The target was a nucleotidyl transferase of the AbiEii/AbiGii toxin family, from Actinomycetes. Its site spanned several helices and neighbouring loops, with a hydrophobic patch amid charged side chains and exposed backbone.

The target sequence was: MCWSTSRSTRRPTGHQTASVAGPTFGLEEHAGRKVIALFDRGEARDFADVYVLAQRYDKDRLLAWAAEVDAGFSLAVFADMTGAVSRFGDDELPVNAEETAALRKFFTAWAAELRTPES

The binder was an antibody Fv that began as: VH: DVQLVESGGGLVQPGGSRKLSCSASGFTFSKYHMHWVRQAPEKGLEWVAYIWKSAGIAYYADTVKGRFTISRDDPKNTLFLQMTSLRSEDTAMYYCVRSTLGDDPTDPFFWGQGTTLTVSS VL: DIVMTQATSSVPVTPGESVSISCRSSKSLLRRNFPDYVYWFLQRPGQSPQLLIYRVSNRASGVPDRFSGSGSGTAFTLTISRLEAEDVGVYYCMQENSNPPTFGAGTKLELK

Computed backbone of the complex, before any changes:
């Protein structure tokens, strides 16, 4: 597994990470805010939005961007939120029927990665 | 048995540097998040730093940001705390703490025995 | 940062009695009605802390059922029914709802 060690967990106002330049910062901030919406609210749309972003960006990158956007981002809380996808019926998730199973599998797997599975 | 054994403490002058180590055994180290928590004499517990499993995301208390670096060497089952610009208020017992986000009631937080750092002129 | 307040620093106790220890957060736990990540630890004299209660009300393995936790939002309680002499020490609450994790100042139970 390759993991970038260049990310900082510092959250001073105005601090910029070395991985950001110009116009692309807006896309990274937008992605981070979508992860934070899932973390904060955990509504069906938030799952769908993060699922779509995860087709383009690595999960670790999404988490790093969330931590940059919100200093209060908690991995413990986020792990529970990803597992909470089970609270929604298929008709509540704003994706097509074929993607519903994939979305549930994605978040179930992500929750397991964030947790140490009970053996 | 799960064990966490801290080392590297001792006496250090203000402005000095020290690297603490924590050797882990009895579990798959790379699957767990790790913390340093300290306890100054006559005071309570203060969280210092947290590092995500698989060595990537690290978080620091404001009191230590810029001076302390948490890291891990998963092949060697070892957690580190590199401390620089040490101050008298950094004097404390430093605990290595294993955490998990899962529902395993035996494992959510497991504490080592601690190592004492004294910062004194 | 979320401040966890344990208003009582010391409680003299007698074996057999029931004791409650309070902990309050400076904010309602973050992001609405998320499951609370509040923990209780016991530090016996000369020992490192040990986990008693995780996520408000769940007992850690090996912890006797005389220990129970409750609460939500901003107010959390650890209750020890039929206290035993070995229950003396300092009790700390902690939150992990929002980074950084923070501890209460501790409540010491000591024999009268």
């Amino acid at each position: 597994m390759c993991w970038s060690t260049s990310r900082s967990t510092r959250r001073p106002t105005g601090h910029q990470t070395a991985s950001v330049a110009g116009p692309t910062f807006g896309l990274e901030e937008h992605a981070g805010r979508k992860v934070i919406a899932l973390f904060d609210r955990g509504e069906a749309r938030d799952f769908a939005d993060v699922y779509v972003l995860a087709q383009r960006y690595d999960k670790d990158r999404l988490l790093a961007w969330a931590a940059e956007v919100d200093a209060g981002f908690s991995l413990a809380v986020f792990a529970d939120m990803t597992g909470a996808v089970s609270r929604f019926g298929d008709d509540e998730l704003p994706v097509n029927a074929e993607e519903t199973a994939a979305l549930r599998k994605f978040f179930t797997a992500w929750a397991a990665e964030l947790r140490t599975p009970e053996s | 048995d799960v064990q966490l054994v801290e080392s590297g403490g001792g006496l250090v002058q203000p402005g000095g540097s020290r690297k603490l180590s924590c050797s882990a055994s009895g579990f798959t180290f790379s699957k767990y998040h790790m913390h340093w928590v300290r306890q100054a004499p006559e005071k309570g517990l203060e969280w210092v730093a947290y590092i995500w499993k698989s060595a990537g995301i690290a978080y620091y208390a404001d009191t230590v940001k810029g001076r302390f670096t948490i890291s891990r060497d998963d092949p060697k089952n070892t957690l580190f705390l590199q401390m620089t610009s040490l101050r008298s208020e950094d004097t404390a017992m430093y605990y290595c703490v294993r955490s998990t986000l899962g529902d395993d009631p035996t494992d959510p937080f497991f504490w080592g025995q601690g190592t004492t750092l004294t910062v004194s002129s | 940062d979320i401040v966890m307040t344990q208003a009582t620093s010391s409680v003299p106790v007698t074996p057999g009695e029931s004791v409650s220890i309070s902990c309050r957060s400076s904010k309602s736990l973050l992001r609405r009605n998320f499951p609370d990540y509040v923990y209780w630890f016991l530090q016996r004299p000369g020992q490192s802390p040990q986990l008693l209660i995780y996520r408000v009300s769940n007992r850690a393995s090996g912890v006797p059922d005389r220990f129970s936790g409750s609460g939500s939002g901003t107010a959390f309680t650890l209750t020890i029914s039929r206290l035993e002499a070995e229950d003396v020490g300092v009790y700390y609450c902690m939150q992990e709802n929002s980074n950084p994790p923070t501890f209460g100042a501790g409540t010491k139970l000591e024999l009268k």

All structures and binding outcomes here were computed rather than measured. Numbering ran sequentially along each chain, and residues without a VH or VL label belonged to the target.

At the outset, VH Trp52 and VH Leu101 met the hydrophobic patch around Leu75. VL Arg31 paired with Asp40, VL Tyr37 and VL Arg55 engaged Asp80, and VL Asn99 held the backbone of Gly72 and Phe73.

The first step was VH K53D/VL R32E, and in silico, affinity declined steeply relative to the starting design. VH Lys53 had hydrogen-bonded to the Glu113 backbone, while VL Arg32 had grazed Asp40 and Arg41. The variant could not be placed reliably, but putting acids beside acids plausibly caused repulsion.

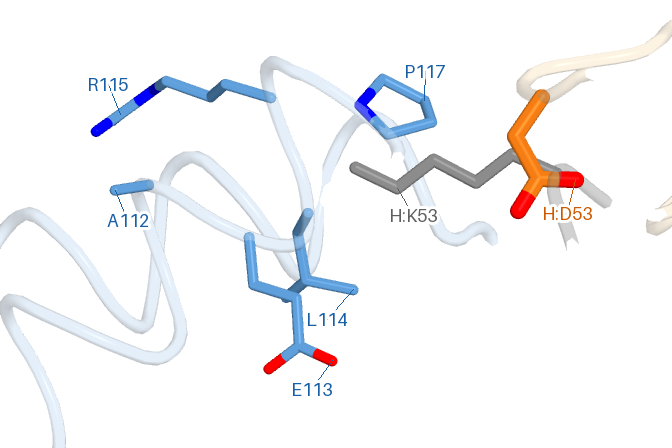
VH K53D is shown near Glu113, Leu114 and Arg115, with the old side chain gray, the new one orange and target residues blue. Dashes in these pictures mark polar contacts in a single prediction; some don't hold up in repeat predictions, and the text doesn't count them.

VH K53Y/VL Y37I came out likely on par with the current lead, still the starting design. Both positions gave up hydrogen bonds, including one to Asp80, but VL Ile37 still rested against Ala76 and Val77. A new backbone bond between VH Gly102 and Arg115 may have compensated. Neither swap was kept.

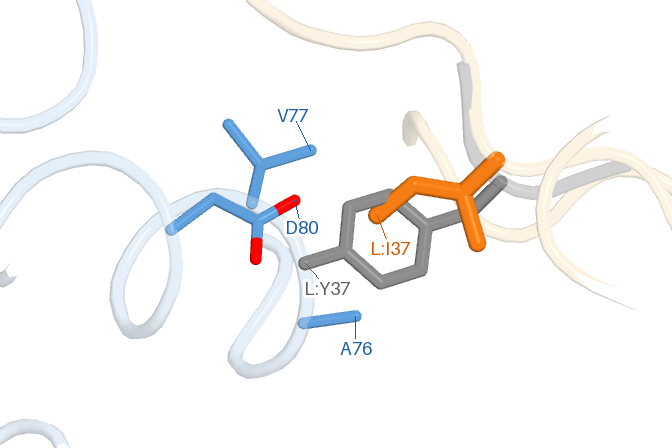
VL Y37I is shown with Ala76, Val77 and Asp80.

VH G56A/VL N97T was built next and was predicted to be the stronger binder, becoming the current lead. Neither position made firm contact before or after. Elsewhere, VL Arg32 gained a salt bridge to Glu43 and VL Asn33 engaged Arg87, while VL Ser98 lost its bond to Gly72. The benefit may have been indirect, through loop shape.

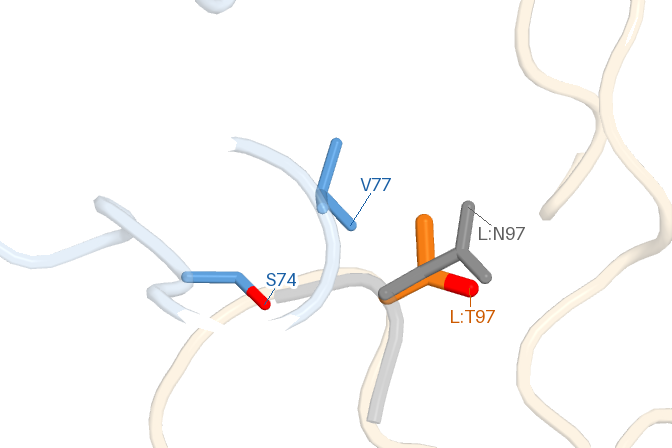
VL N97T appears beside Ser74 and Val77.

For VH A56V/A58N, estimated affinity was close to that of the current lead, which stood. In CDR-H2, VH Val56 reached Asp60, while VH position 58 still had no steady partner. The added packing may have been offset by loss of the salt bridge from VL Arg31 to Asp40.

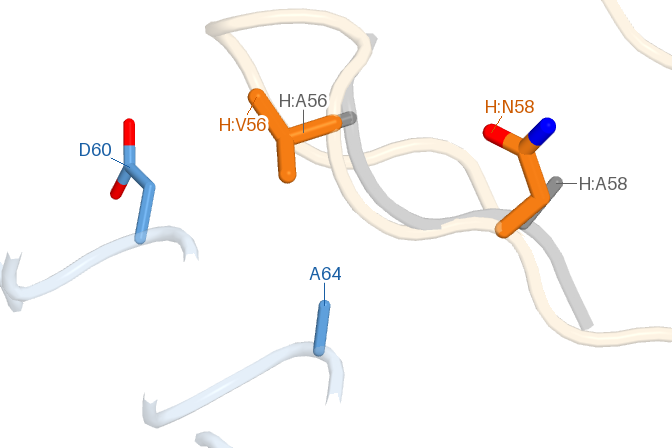
VH A56V/A58N is drawn with Asp60 and Ala64.

VH Y32P/L101E gave a much worse predicted binder, with no dependable structure. VH Tyr32 had only brushed Glu118, but VH Leu101 in CDR-H3 had covered Leu75 and Ala76. Burying a charge there was probably costly, though proline might also have distorted CDR-H1.

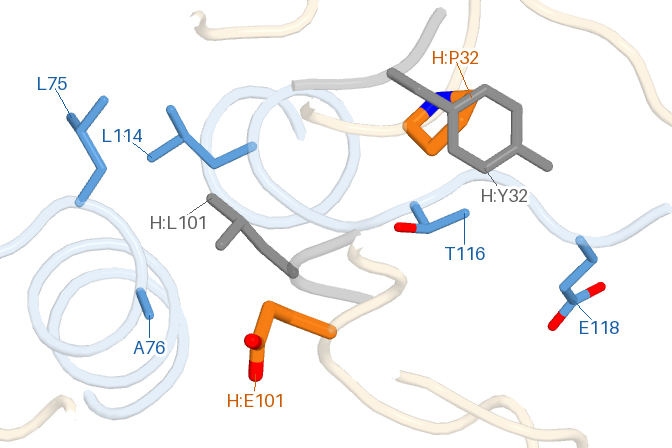
VH Y32P/L101E is shown with Leu75, Ala76 and Glu118.

With VL N33Q/F34Y, modelled binding dropped. In CDR-L1, VL Gln33 kept a backbone bond to Arg87, and VL Tyr34 added hydrogen bonds to the Asp80 and Ala84 backbone. However, both positions stopped packing against Arg87, and VL Arg31 and VL Arg32 lost polar links to Phe39, Arg41 and Glu43. The losses along the loop apparently outweighed the gains.

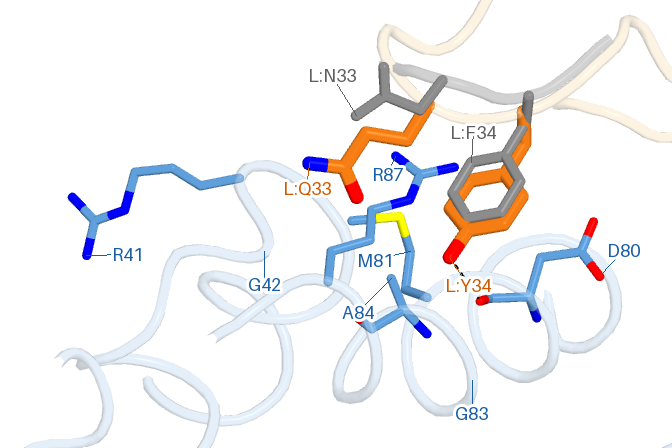
VL N33Q/F34Y appears with Asp80, Met81, Ala84 and Arg87.

The next step was VH K31Y/VL Y37N, whose computed affinity fell far below that of the current lead. VH Lys31 had leaned on Pro117, and VL Tyr37 on Ala76, Val77 and Asp80. No trustworthy complex emerged. Since isoleucine had been tolerated at VL position 37, asparagine may have lacked the necessary hydrophobic bulk, although the VH swap could also have been responsible.

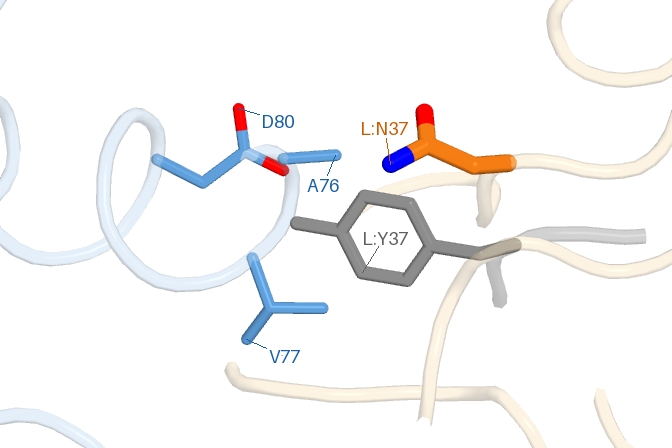
VL Y37N is drawn beside Ala76, Val77 and Asp80.

VH Y32W/VL N99L left the binder likely far looser than the current lead, and its placement uncertain. VL Asn99 in CDR-L3 had lain against Gly72, backbone to backbone. Leucine may have suited that polar loop poorly, or tryptophan may have crowded CDR-H1, where tyrosine had only skimmed Glu118.

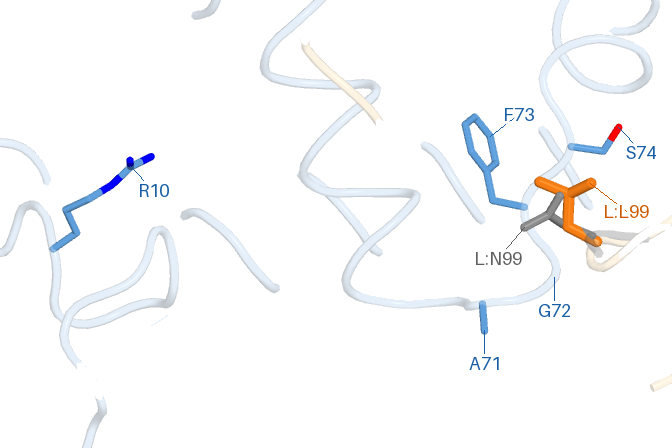
VL N99L is shown with Ala71, Gly72 and Phe73.

VL R31L/N99K, built from the same lead, was predicted to be much the weaker binder, again without a reliable structure. Leucine could not reproduce the salt bridge from VL Arg31 to Asp40 or its hydrogen bond to the Phe39 backbone. VL Asn99 had now been replaced in two large losses, which suggested, without proving, that its fit against Gly72 mattered.

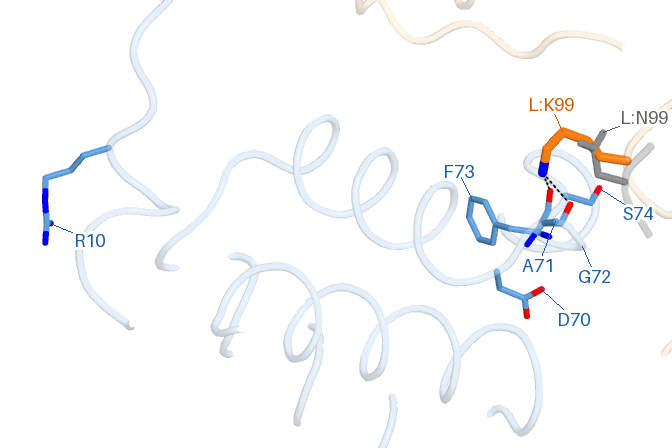
VL N99K appears near Asp70, Gly72 and Phe73.

The affinity of VH K31R/VL N33D was estimated to be near that of the current lead, and the pair was set aside. VH Arg31 kept the Pro117 contact and reached Glu118. VL Asp33 traded packing and a backbone bond with Arg87 for a salt bridge, while VL Arg32 lost its bridge to Glu43. These exchanges seemed to cancel.

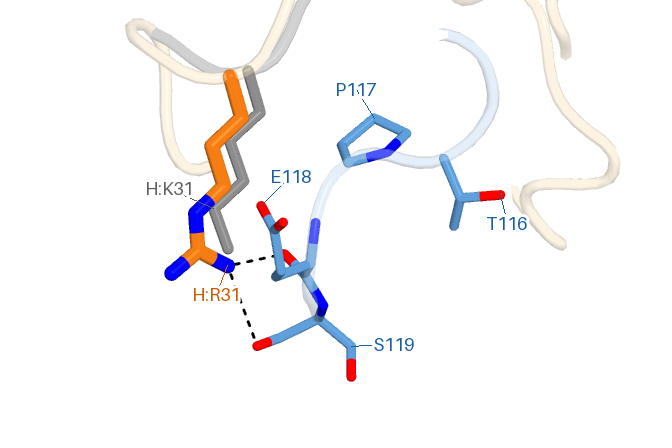
VH K31R is drawn with Pro117 and Glu118.

VH H33F/L101E made a far worse binder in the prediction, one that could not be positioned with confidence. Both original residues had touched Leu75. Glutamate at VH position 101 had now fared badly with two different partners, strengthening the suspicion that this patch disfavored charge.

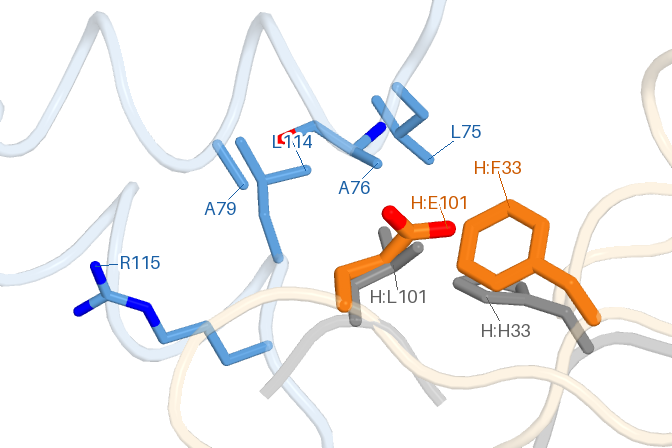
VH H33F/L101E is shown with Leu75, Ala76 and Leu114.

Given VH L101I/D104T, predicted binding rose, and both swaps joined the current lead. The binder shifted on the target. VH Ile101 stayed on Leu75, left Ala76 and hydrogen-bonded through its backbone to Thr116. VH Thr104 made only light contact but removed an acid near Glu118. New hydrogen bonds to Leu114, Phe73 and Asp80 appeared elsewhere, while CDR-L1 lost some packing. Together, the swaps may have reseated CDR-H3 while keeping the patch covered.

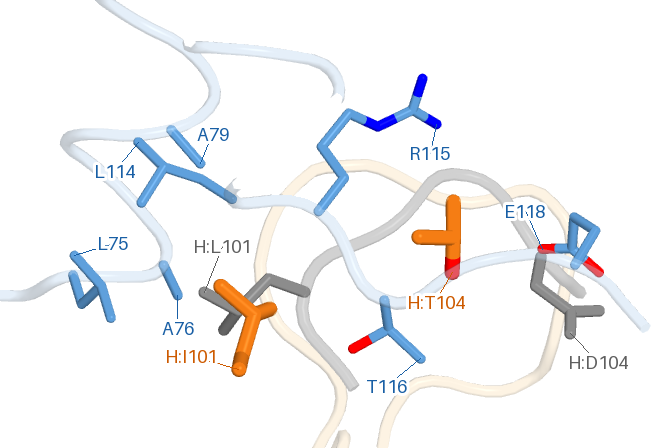
VH L101I/D104T appears with Leu75, Arg115, Thr116 and Glu118.

For VH I57D/A58T, affinity in silico declined sharply relative to the current lead, and no credible complex formed. VH Ile57 had sat on Ala64 and Ala67, whereas VH Ala58 had scarcely reached Ser6, Arg7 and Ser8. A carboxylate facing those nonpolar alanines seemed the likelier problem.

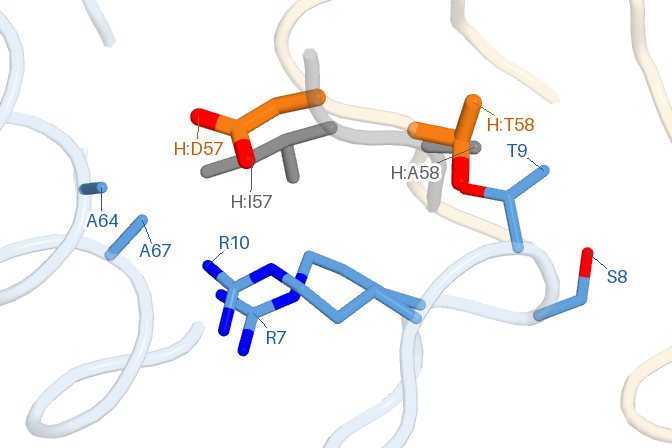
VH I57D/A58T, overlaid on the earlier design's pose, is shown with Arg7, Ser8, Ala64 and Ala67.

VH I57V/VL S98R came out likely tighter than the current lead and replaced it. VH Val57 let go of Ala64 but kept hydrophobic contact with Ala67. Where VL Ser98 had merely brushed Gly72, arginine packed against it and formed salt bridges to Asp40 and Asp70. That charge pairing was the most plausible source of the gain, though it was not tested alone.

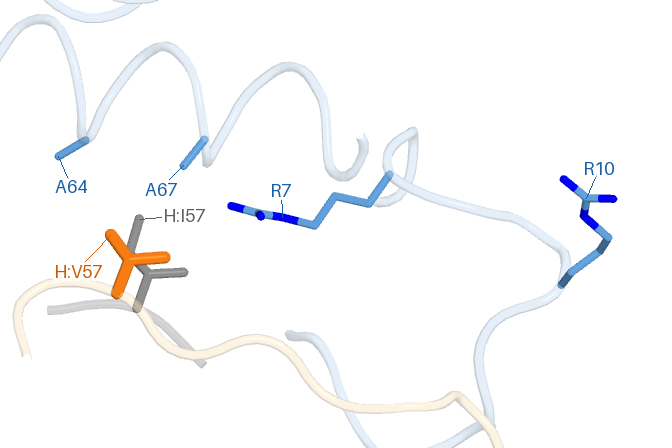
VH I57V is drawn with Ala64 and Ala67.

VH T100H/VL R98K was built on that design and was predicted to be the weaker binder. VL Lys98 kept Asp40 but lost Asp70 and Gly72, perhaps for want of arginine's broad guanidinium group. VH His100 lost threonine's packing against Thr116, and the bonds from VH Ile101 to Thr116 and VH Lys53 to Leu114 also went. Regained packing on Ala76 and Asp80 apparently did not compensate.

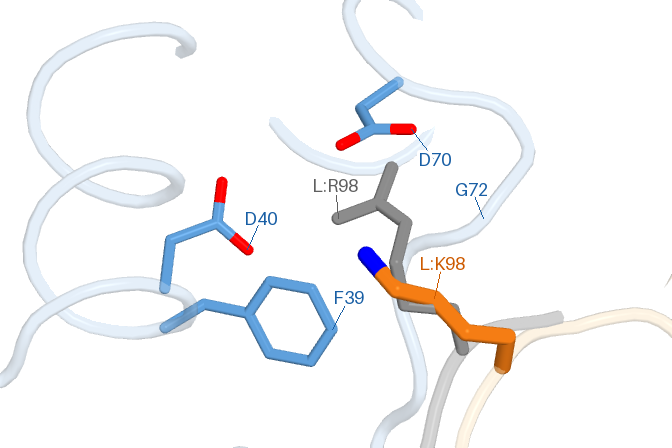
VL R98K is shown with Asp40, Asp70 and Gly72.

For VH Y50Q/VL F34Y, estimated affinity was higher than that of the current lead, and both swaps were kept. VH Gln50 gave up faint contacts around Ser74. VL Tyr34 left Ala84, stayed on Asp80 and Met81, and hydrogen-bonded to the Asp80 backbone. Elsewhere, VH Ile101 regained Ala76 and VL Arg55 lost its bridge to Asp80. VL F34Y had earlier been part of a losing pair, so any benefit from it probably depended on context.

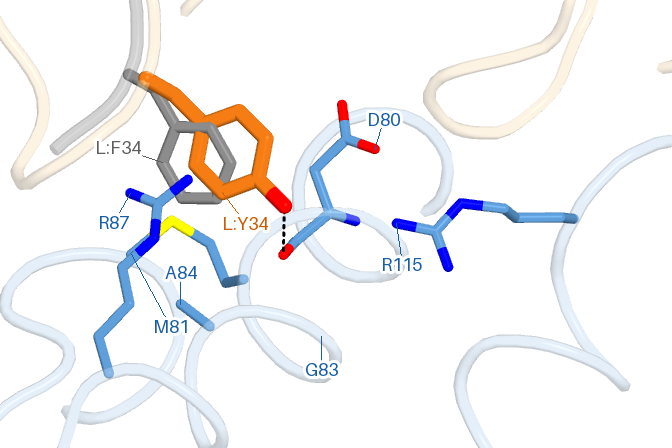
VL F34Y appears beside Asp80, Met81 and Ala84.

That step produced the best design overall, predicted to bind far better than the start. It carried VH Y50Q/G56A/I57V/L101I/D104T and VL F34Y/N97T/S98R.

Its sequence was: VH: DVQLVESGGGLVQPGGSRKLSCSASGFTFSKYHMHWVRQAPEKGLEWVAQIWKSAAVAYYADTVKGRFTISRDDPKNTLFLQMTSLRSEDTAMYYCVRSTIGDTPTDPFFWGQGTTLTVSS VL: DIVMTQATSSVPVTPGESVSISCRSSKSLLRRNYPDYVYWFLQRPGQSPQLLIYRVSNRASGVPDRFSGSGSGTAFTLTISRLEAEDVGVYYCMQETRNPPTFGAGTKLELK

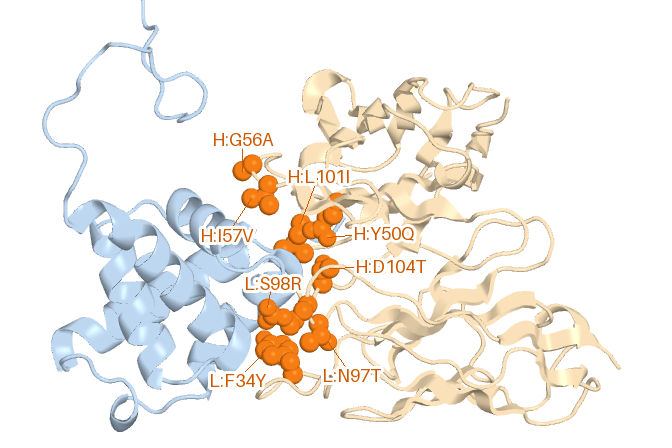
The whole final complex is shown with the target pale blue, the binder pale orange and side chains changed from the start as orange spheres.

The predictions favored a hydrophobic centre, with aromatic VH Trp52 over Leu63, Phe73 and Leu75, and aliphatic side chains at VH positions 57 and 101. Around it, they favored polar anchors: VL Arg98 spanning Asp40 and Asp70, VL Arg31 at Phe39, VL Asn99 along the Gly72 loop, and VH Thr100 with the adjoining CDR-H3 backbone against Thr116. The helix bearing Val77, Asp80 and Met81 suited an aromatic ring at VL position 34 and hydrophobic bulk at VL position 37.

Because swaps always came in pairs, the warnings remained inferences. The predictions argued against acids at VH positions 53, 57 and 101, a small polar residue at VL position 37, and replacing VL Arg31, VL Arg98 or VL Asn99. They also suggested judging any new contact against what the rest of the interface gave up for it.